Engineer: The target is Cx9C motif-containing protein 4 from Physcomitrium patens: MPVVKEPCKQQACDIQSCLTKNAFNPERCLQAILNLQKCCDACDNKSTHCASVKPLLQQITKKAKVS

The starting binder is a nanobody, numbered sequentially along its chain: QVQLVESGGGLVQAGDSLRLSCAASGRTSSLKAMAWFRQAPGKEREFVAAIELDGGSTYYADSVRGRFTISKDNAKNTVNLRMNSLKSEDTAIYYCAATYVAGLRLVSKAENYNYWGQGTQVTVSS

The two are predicted to dock like this:
């Protein structure tokens, strides 16, 4: 049986769905992004969607420290 | 994949001190902050204090500033809350929580926490 490719695809889809509903504001979608980070930890970053989570979290965190 | 275990709750008198501890285990390397929240009967869960795991920056709710101190023990993956000058208003279940984000605006919001302990009761009488 082949292993599941892209184990975090659902979490990535959830982020896109959230962005569509929230004027493409990633700060309003932090929950979905955190769910992706959690999935990526569980699979040792073995999903292509995991490459984007750290830069995105860093961007959101940087804005939180300025305000 | 992260487990949080609180300890140290109990019954004390107004004016007393109490120390809560939270031990984190599992896949903790991506976590950026840990915090304490509390919930009194009939009220919503409220932020108490948070500490960033990188650098140790601390944040406090106004209701506890000057009375409570959050600290971390890096060797043990443990976060402590020292509670001095306890008041009856501090009576609540205290929850330890952990998150992948940092910064006051984010760490003060319960919805940003992926991991929660079971809670420990603190009761402050008269």
């Amino acid at each position: 049986m082949p292993v599941v490719k892209e184990p975090c695809k659902q979490q990535a889809c959830d982020i896109q769905s959230c962005l569509t509903k929230n004027a493409f504001n990633p700060e309003r979608c932090l929950q979905a992004i955190l769910n992706l980070q959690k999935c990526c930890d569980a699979c040792d970053n073995k999903s292509t969607h995991c490459a984007s989570v750290k830069p995105l979290l860093q961007q959101i965190t940087k804005k939180a420290k300025v305000s | 994949q992260v487990q949080l275990v609180e300890s140290g709750g109990g019954l004390v008198q107004a004016g007393d001190s109490l120390r809560l501890s939270c031990a984190a285990s599992g896949r903790t390397s991506s976590l950026k902050a840990m915090a304490w929240f509390r919930q009194a009967p009939g009220k919503e869960r409220e932020f108490v204090a948070a500490i960033e795991l990188d650098g140790g920056s601390t944040y406090y709710a106004d209701s506890v500033r000057g009375r409570f101190t959050i600290s971390k023990d890096n060797a043990k993956n443990t976060v402590n809350l020292r509670m001095n000058s306890l008041k009856s208003e501090d009576t609540a279940i205290y929850y330890c929580a952990a998150t992948y984000v940092a910064g006051l605006r984010l760490v003060s919001k319960a919805e940003n926490y992926n991991y929660w302990g079971q809670g420990t009761q603190v009761t402050v009488s008269s």

Where do they meet?

Analyst: On a mostly helical surface of the target, where hydrophobic Leu30, Leu34, Leu57 and Ile60 lie among polar and charged residues such as Gln31, Lys38, Asp41 and Lys65. The binder's CDR3 supplies most contacts, with others from CDR1 and the N-terminus. All structures and binding effects here are computed estimates, untested by experiment.

Engineer: What's your verdict on the binder edits Ala102Ser and Arg105Glu in CDR3: a help, a hindrance, or neither?

Analyst: Neither, really, by prediction. Arg105 rests against the target's Ala64 and hydrogen-bonds to Ser67, whereas glutamate only grazes Ala64. Position 102 stays marginal. The two effects could be small or could cancel. The starting design remains the running best.

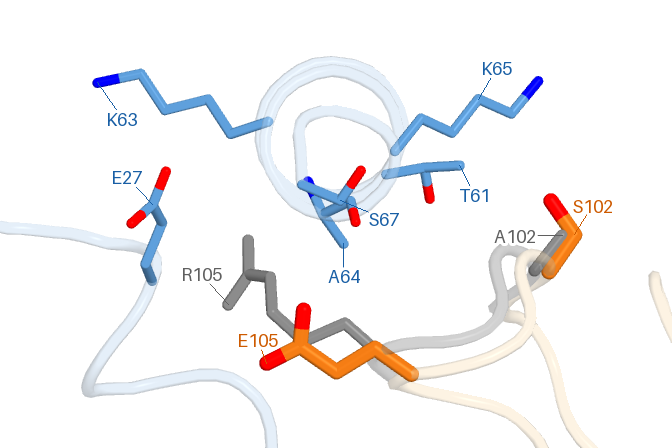
Arg105Glu and Ala102Ser near the target's Thr61, Ala64, Lys65 and Ser67, with old side chains gray, new ones orange and target residues blue. Only one of the repeated predictions is pictured each time, with dashes for its possible hydrogen bonds; the discussion ignores those that don't recur across predictions.

Engineer: Does Tyr100Asn with Glu111Gln improve binding, or is it a liability?

Analyst: It's a predicted liability, and we drop it. In CDR3, Tyr100 lies against the target's Leu34, Gln37, Lys38 and Asp41, hydrogen-bonding to Asp41, while Glu111 meets Gln31. The variant has no reliable pose. Asparagine probably cannot replace the ring's broad surface, though either edit could be responsible.

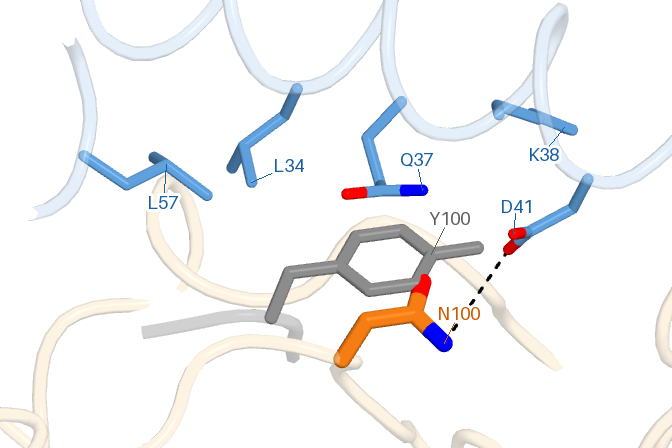
Tyr100Asn beside the target's Leu34, Gln37, Lys38 and Asp41.

Engineer: Judge Lys109Arg with Asn114Val, both in CDR3: does binding drop?

Analyst: No, predicted binding climbs, making this the running best. Asn114 only brushes the target's Leu34, Asn35 and Lys38, while valine settles against Leu34. That hydrophobic match is the likelier cause, since neither residue at 109 makes steady contact. The binder's Gln1 loses a hydrogen bond to the Lys38 backbone.

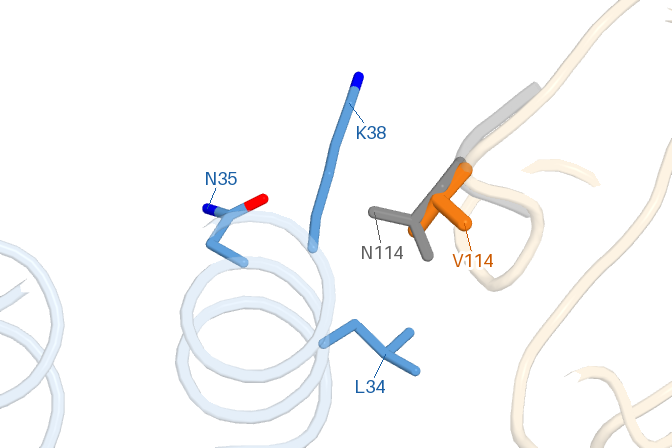
Asn114Val beside the target's Leu34, Asn35 and Lys38.

Engineer: Is Val114Ala a help, a hindrance, or neither?

Analyst: A hindrance, the prediction says, and the complex becomes uncertain. This lone edit suggests that a methyl group is too small to cover the target's Leu34 as valine does. Valine stays.

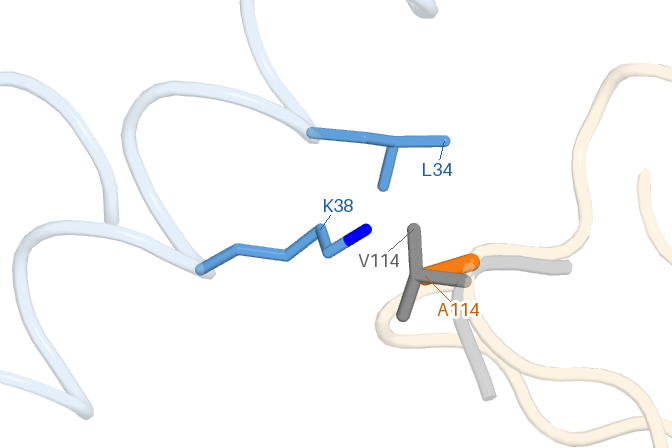
Val114Ala near the target's Leu34 and Lys38.

Engineer: Does Glu52Asp in CDR2 improve binding, or is it a liability?

Analyst: Neither; it's predicted to be neutral. Both acids only skim the target's Lys65, so shortening the side chain presumably costs little. The binder's Val101 and Val114 gain some packing, without evident benefit. We keep Glu52.

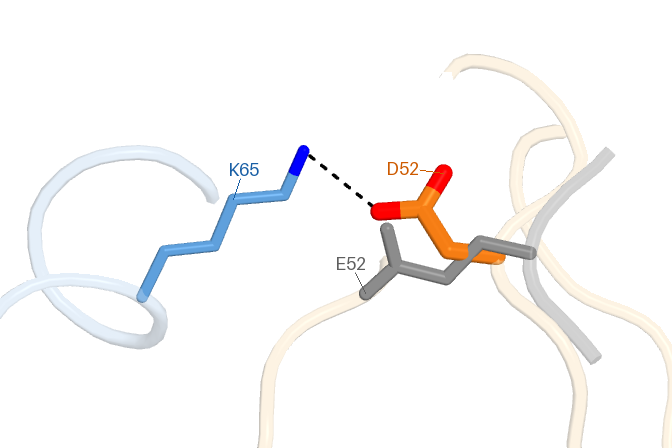
Glu52Asp near the target's Lys65.

Engineer: Judge Gly103Ala in CDR3: does binding drop?

Analyst: No, it climbs in the model, and this becomes the running best. Glycine has no steady contact, but alanine's methyl meets the target's Lys65. The binder's Val101 also gains contact with Leu57, and Arg105 with Ser67. Alanine may both fill a small gap and restrain the loop.

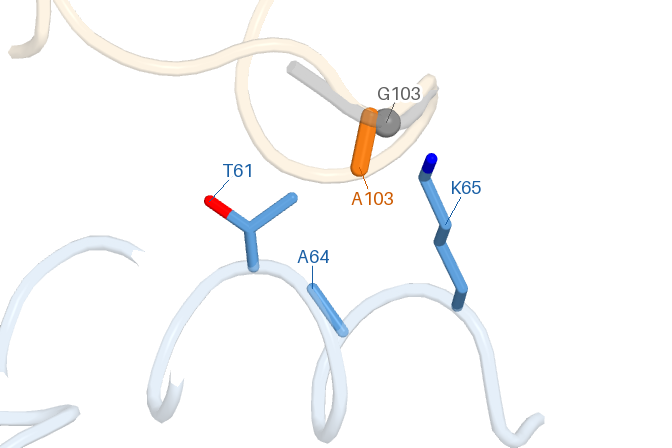
Gly103Ala beside the target's Thr61, Ala64 and Lys65.

Engineer: What's your verdict on Ala102Ser alone?

Analyst: A predicted help, so we carry it forward. Both residues merely graze the target's Thr61 and Lys65, and the binder's Val101 loses contact with Leu30, so the contacts don't explain the gain. The earlier neutral trial included Arg105Glu and lacked the edits adopted since.

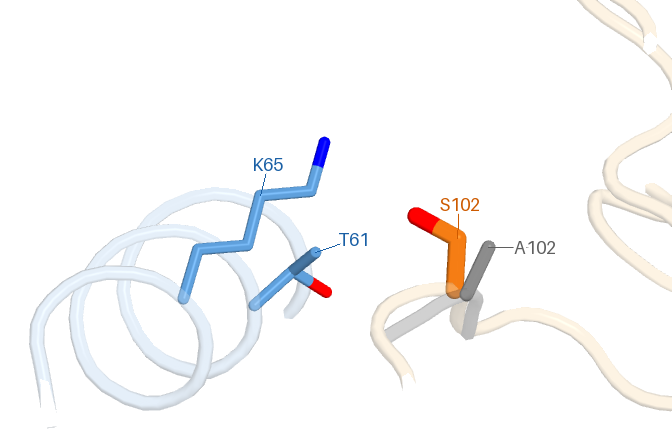
Ala102Ser near the target's Thr61 and Lys65.

Engineer: Does Gly55Ser with Ser102Ala improve binding, or is it a liability?

Analyst: It's a large predicted liability, and we discard it. Position 55, in CDR2, makes no steady contact either way, and alanine at 102 loses a faint touch on the target's Lys65. Undoing the previous gain probably contributes, and CDR2 may need glycine's flexibility, but the contacts say little.

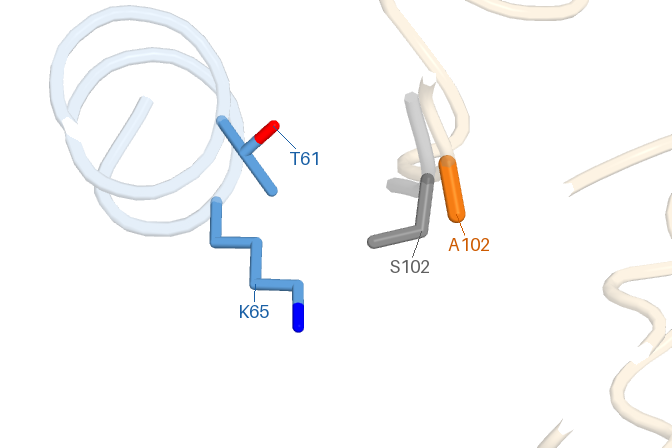
Ser102Ala near the target's Thr61 and Lys65.

Engineer: Judge Tyr100Arg with Leu106Val: does binding drop?

Analyst: Yes, predicted binding drops steeply, leaving no trustworthy pose. Arginine replaces the ring with a flexible positive side chain near the target's Lys38. Valine shortens CDR3's Leu106, which lies against Leu30 and Ala64. Either change could disrupt packing, and we keep neither.

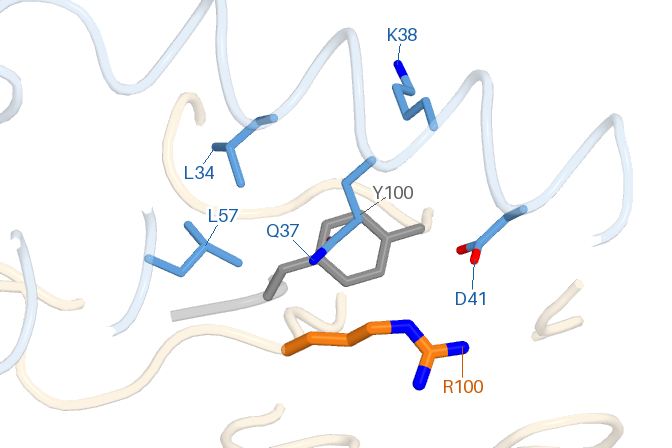
Tyr100Arg beside the target's Leu34, Gln37, Lys38 and Asp41.

Engineer: Are Ser108Glu and Tyr115Phe in CDR3 a help, a hindrance, or neither?

Analyst: A help, as computed, and both join the running best. Phenylalanine rests against the target's Lys38 as tyrosine does, so that contact apparently needs no hydroxyl, and the binder's Val114 now reaches Lys38 too. Position 108 has no steady contact before or after. The credit can't be divided.

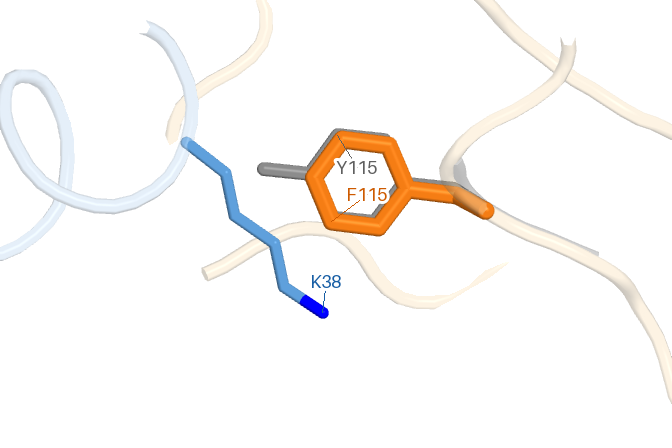
Tyr115Phe beside the target's Lys38.

Engineer: Does Ser102Val with Val114His improve binding, or is it a liability?

Analyst: It's a serious liability by prediction, with no dependable pose. Histidine is larger and more polar than the valine fitted against the target's Leu34 and Lys38, while valine at 102 removes a hydroxyl and adds bulk near Thr61. Either might misfit, and both are dropped.

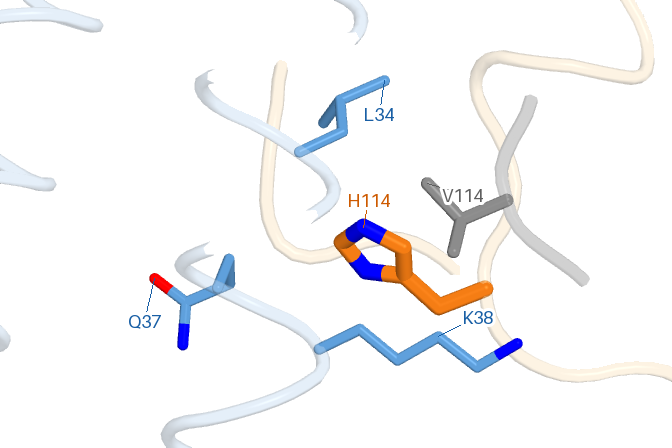
Val114His beside the target's Leu34, Gln37 and Lys38.

Engineer: Judge Ser57Glu in CDR2 with Tyr113Ala in CDR3: does binding drop?

Analyst: No, modelled binding climbs, giving a new running best. Neither original residue touches the target steadily, nor does Ala113. Glu57 just reaches the target's Lys65, and the binder's Glu52 now forms a salt bridge with that lysine. The binder's Ala103 also gains Ala64, and Leu106 gains Ile60. Added negative charge plausibly suits Lys65, though removing the tyrosine may also let CDR3 settle.

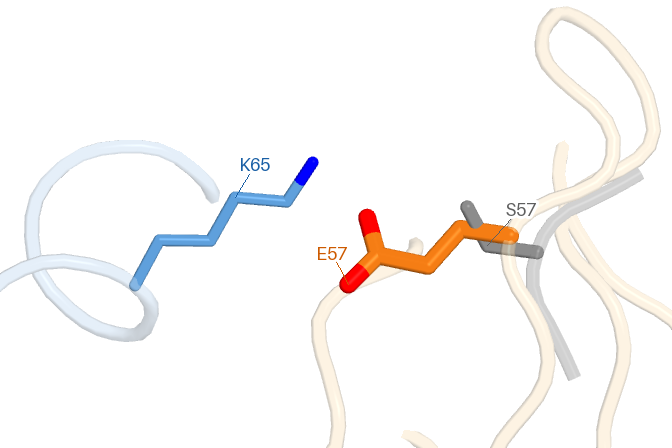
Ser57Glu near the target's Lys65.

Engineer: Your verdict on Ala103Gly with Val114Leu?

Analyst: A major predicted hindrance, and the pose is unresolved. Glycine removes the methyl lying against the target's Ala64 and Lys65. Leucine is still hydrophobic, but its longer shape may crowd Leu34 and Lys38. The pair can't establish that, and neither edit is kept.

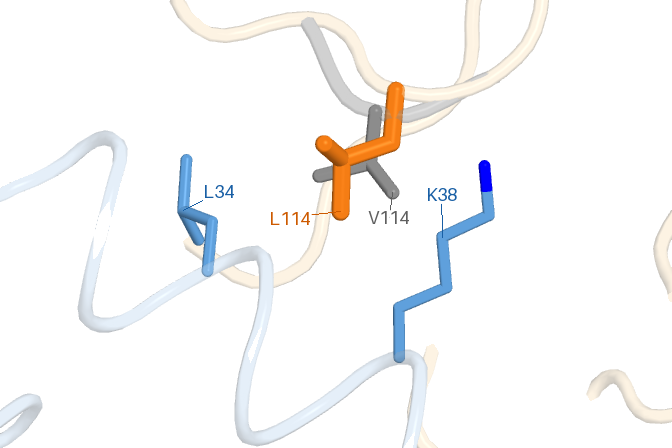
Val114Leu beside the target's Leu34 and Lys38.

Engineer: Does Leu106Val with Glu111Lys improve binding, or is it a liability?

Analyst: It's a heavy predicted liability, so we reject it. Leu106 spans the target's Leu30, Ile60 and Ala64, which valine may be too short to do. Lysine reverses the charge of the residue resting on Gln31. With no credible pose, both explanations are tentative.

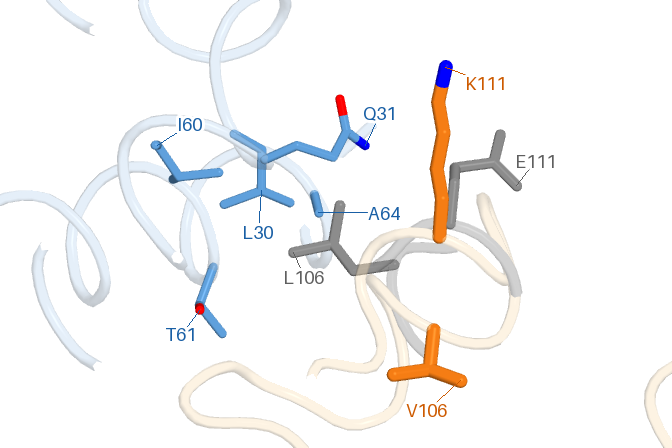
Leu106Val and Glu111Lys laid onto the earlier design's pose, near the target's Leu30, Gln31, Ile60 and Ala64.

Engineer: Judge Arg27Lys in CDR1 with Glu52Gln: does binding drop?

Analyst: Yes, it's predicted to drop sharply, and the running best stands. Lysine preserves arginine's salt bridge with the target's Asp44 and its hydrogen bond to the Asp41 backbone. Uncharged glutamine loses the bridge to Lys65, making it the stronger suspect. CDR3 also gains Thr61 but loses packing with Leu57, Ile60 and Lys65.

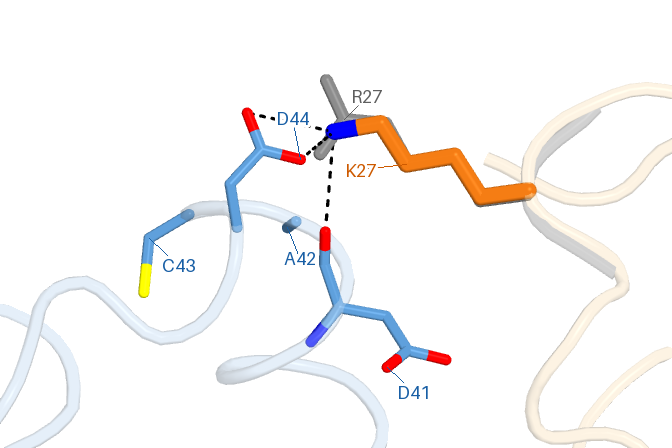
Arg27Lys beside the target's Asp41, Ala42 and Asp44.

Engineer: Is Ser30Asn with Asn112Trp a help, a hindrance, or neither?

Analyst: A severe hindrance in the prediction, with no settled pose. CDR1's Ser30 touches the target's Gln37 and hydrogen-bonds to Asp41 and Lys54. CDR3's Asn112 touches Leu30 and hydrogen-bonds to Gln31. Larger residues may disturb either arrangement, so both originals stay.

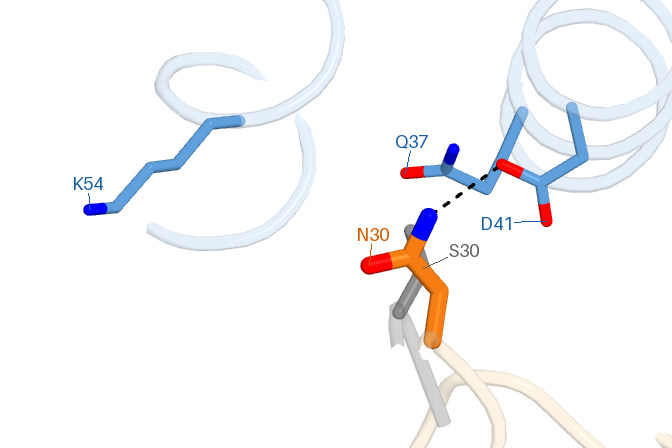
Ser30Asn beside the target's Gln37, Asp41 and Lys54.

Engineer: Does Val114Thr with Phe115Tyr improve binding, or is it a liability?

Analyst: It's a large computed liability, and is set aside. Both positions still meet the target's Lys38, but threonine loses Leu34, perhaps because it swaps a methyl for a polar hydroxyl. Some contacts appear elsewhere, while the binder's Glu52 loses its salt bridge, Ser30 its bond to Lys54, and Val101 its contact with Leu57.

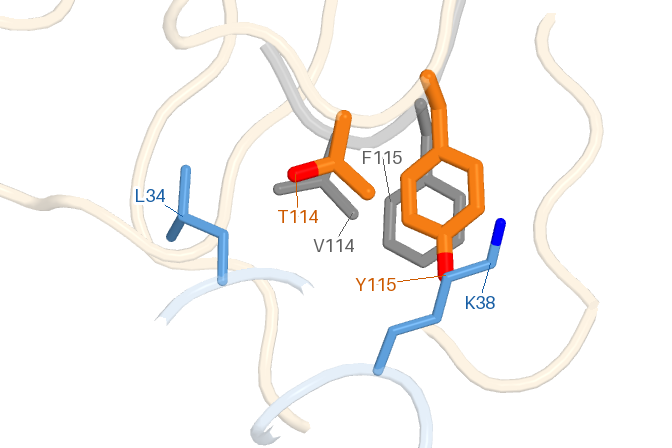
Val114Thr and Phe115Tyr beside the target's Leu34 and Lys38.

Engineer: Judge Ala103Gly with Phe115Tyr: does binding drop?

Analyst: Yes, expected binding falls a long way, and we keep neither. Tyrosine retains the contact with the target's Lys38. Glycine loses Ala64 and only brushes Lys65, and the binder's Val101 leaves Leu57. This mirrors the gain from Gly103Ala, although tyrosine may share the blame.

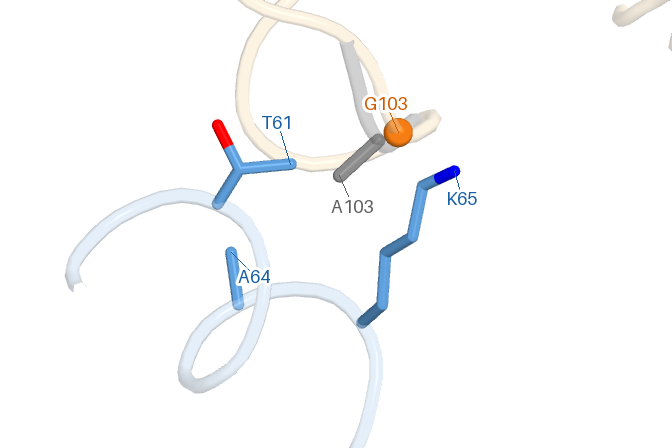
Ala103Gly beside the target's Thr61, Ala64 and Lys65.

Engineer: What's your verdict on Tyr100Asp with Leu106Ile?

Analyst: A strong predicted hindrance, without a convincing pose. Aspartate gives up the ring's packing and puts negative charge near the target's Asp41. Isoleucine branches closer to the backbone than leucine and may fit Leu30, Ile60 and Ala64 less well. The effects can't be separated, and both edits are dropped.

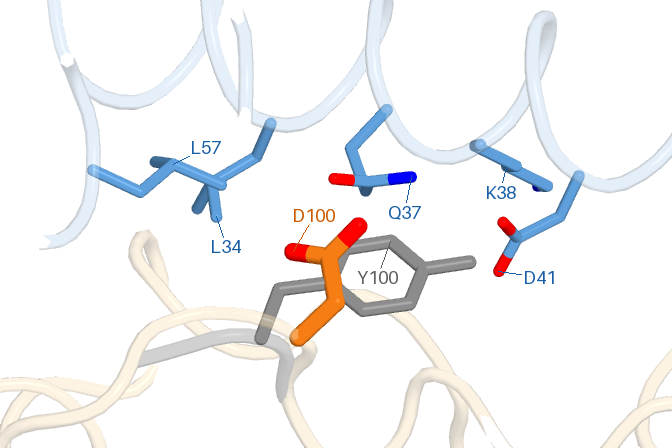
Tyr100Asp laid onto the earlier design's pose, near the target's Leu34, Gln37, Lys38 and Asp41.

Engineer: Which design is best overall?

Analyst: The one carrying Ser57Glu, Ala102Ser, Gly103Ala, Ser108Glu, Lys109Arg, Tyr113Ala, Asn114Val and Tyr115Phe. It is predicted to bind far better than the start, with a confidently modelled interface: QVQLVESGGGLVQAGDSLRLSCAASGRTSSLKAMAWFRQAPGKEREFVAAIELDGGETYYADSVRGRFTISKDNAKNTVNLRMNSLKSEDTAIYYCAATYVSALRLVERAENAVFWGQGTQVTVSS

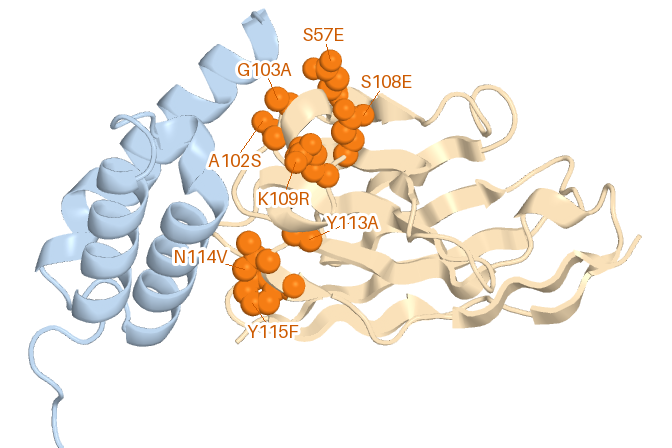
The final complex, with the target pale blue, the binder pale orange and side chains that differ from the start as orange spheres.

Engineer: What does this target want from a binder?

Analyst: The predictions favor closely fitted hydrophobic side chains in CDR3. Tyr100, Val114 and Phe115 cover the target's surface around Leu34 and Lys38, with tyrosine also hydrogen-bonding to Asp41. The binder's Val101 and Leu106 cover the patch formed by Leu30, Leu57 and Ile60, and little Ala103 fits against Ala64 and Lys65.

Around that packing, they favor matched polar partners: the binder's Arg27 for Asp44, Glu52 for Lys65, Ser30 for Asp41 and Lys54, and Asn112 for Gln31. Serine is also preferred at 102, for reasons the contacts leave open.

They disfavor shrinking Val114 or returning to glycine at 103, each supported by a single-edit comparison. On the weaker evidence of paired edits, avoid replacing Tyr100 or Leu106, making 114 larger or polar, enlarging Ser30 or Asn112, reversing Glu111's charge, or neutralizing Glu52.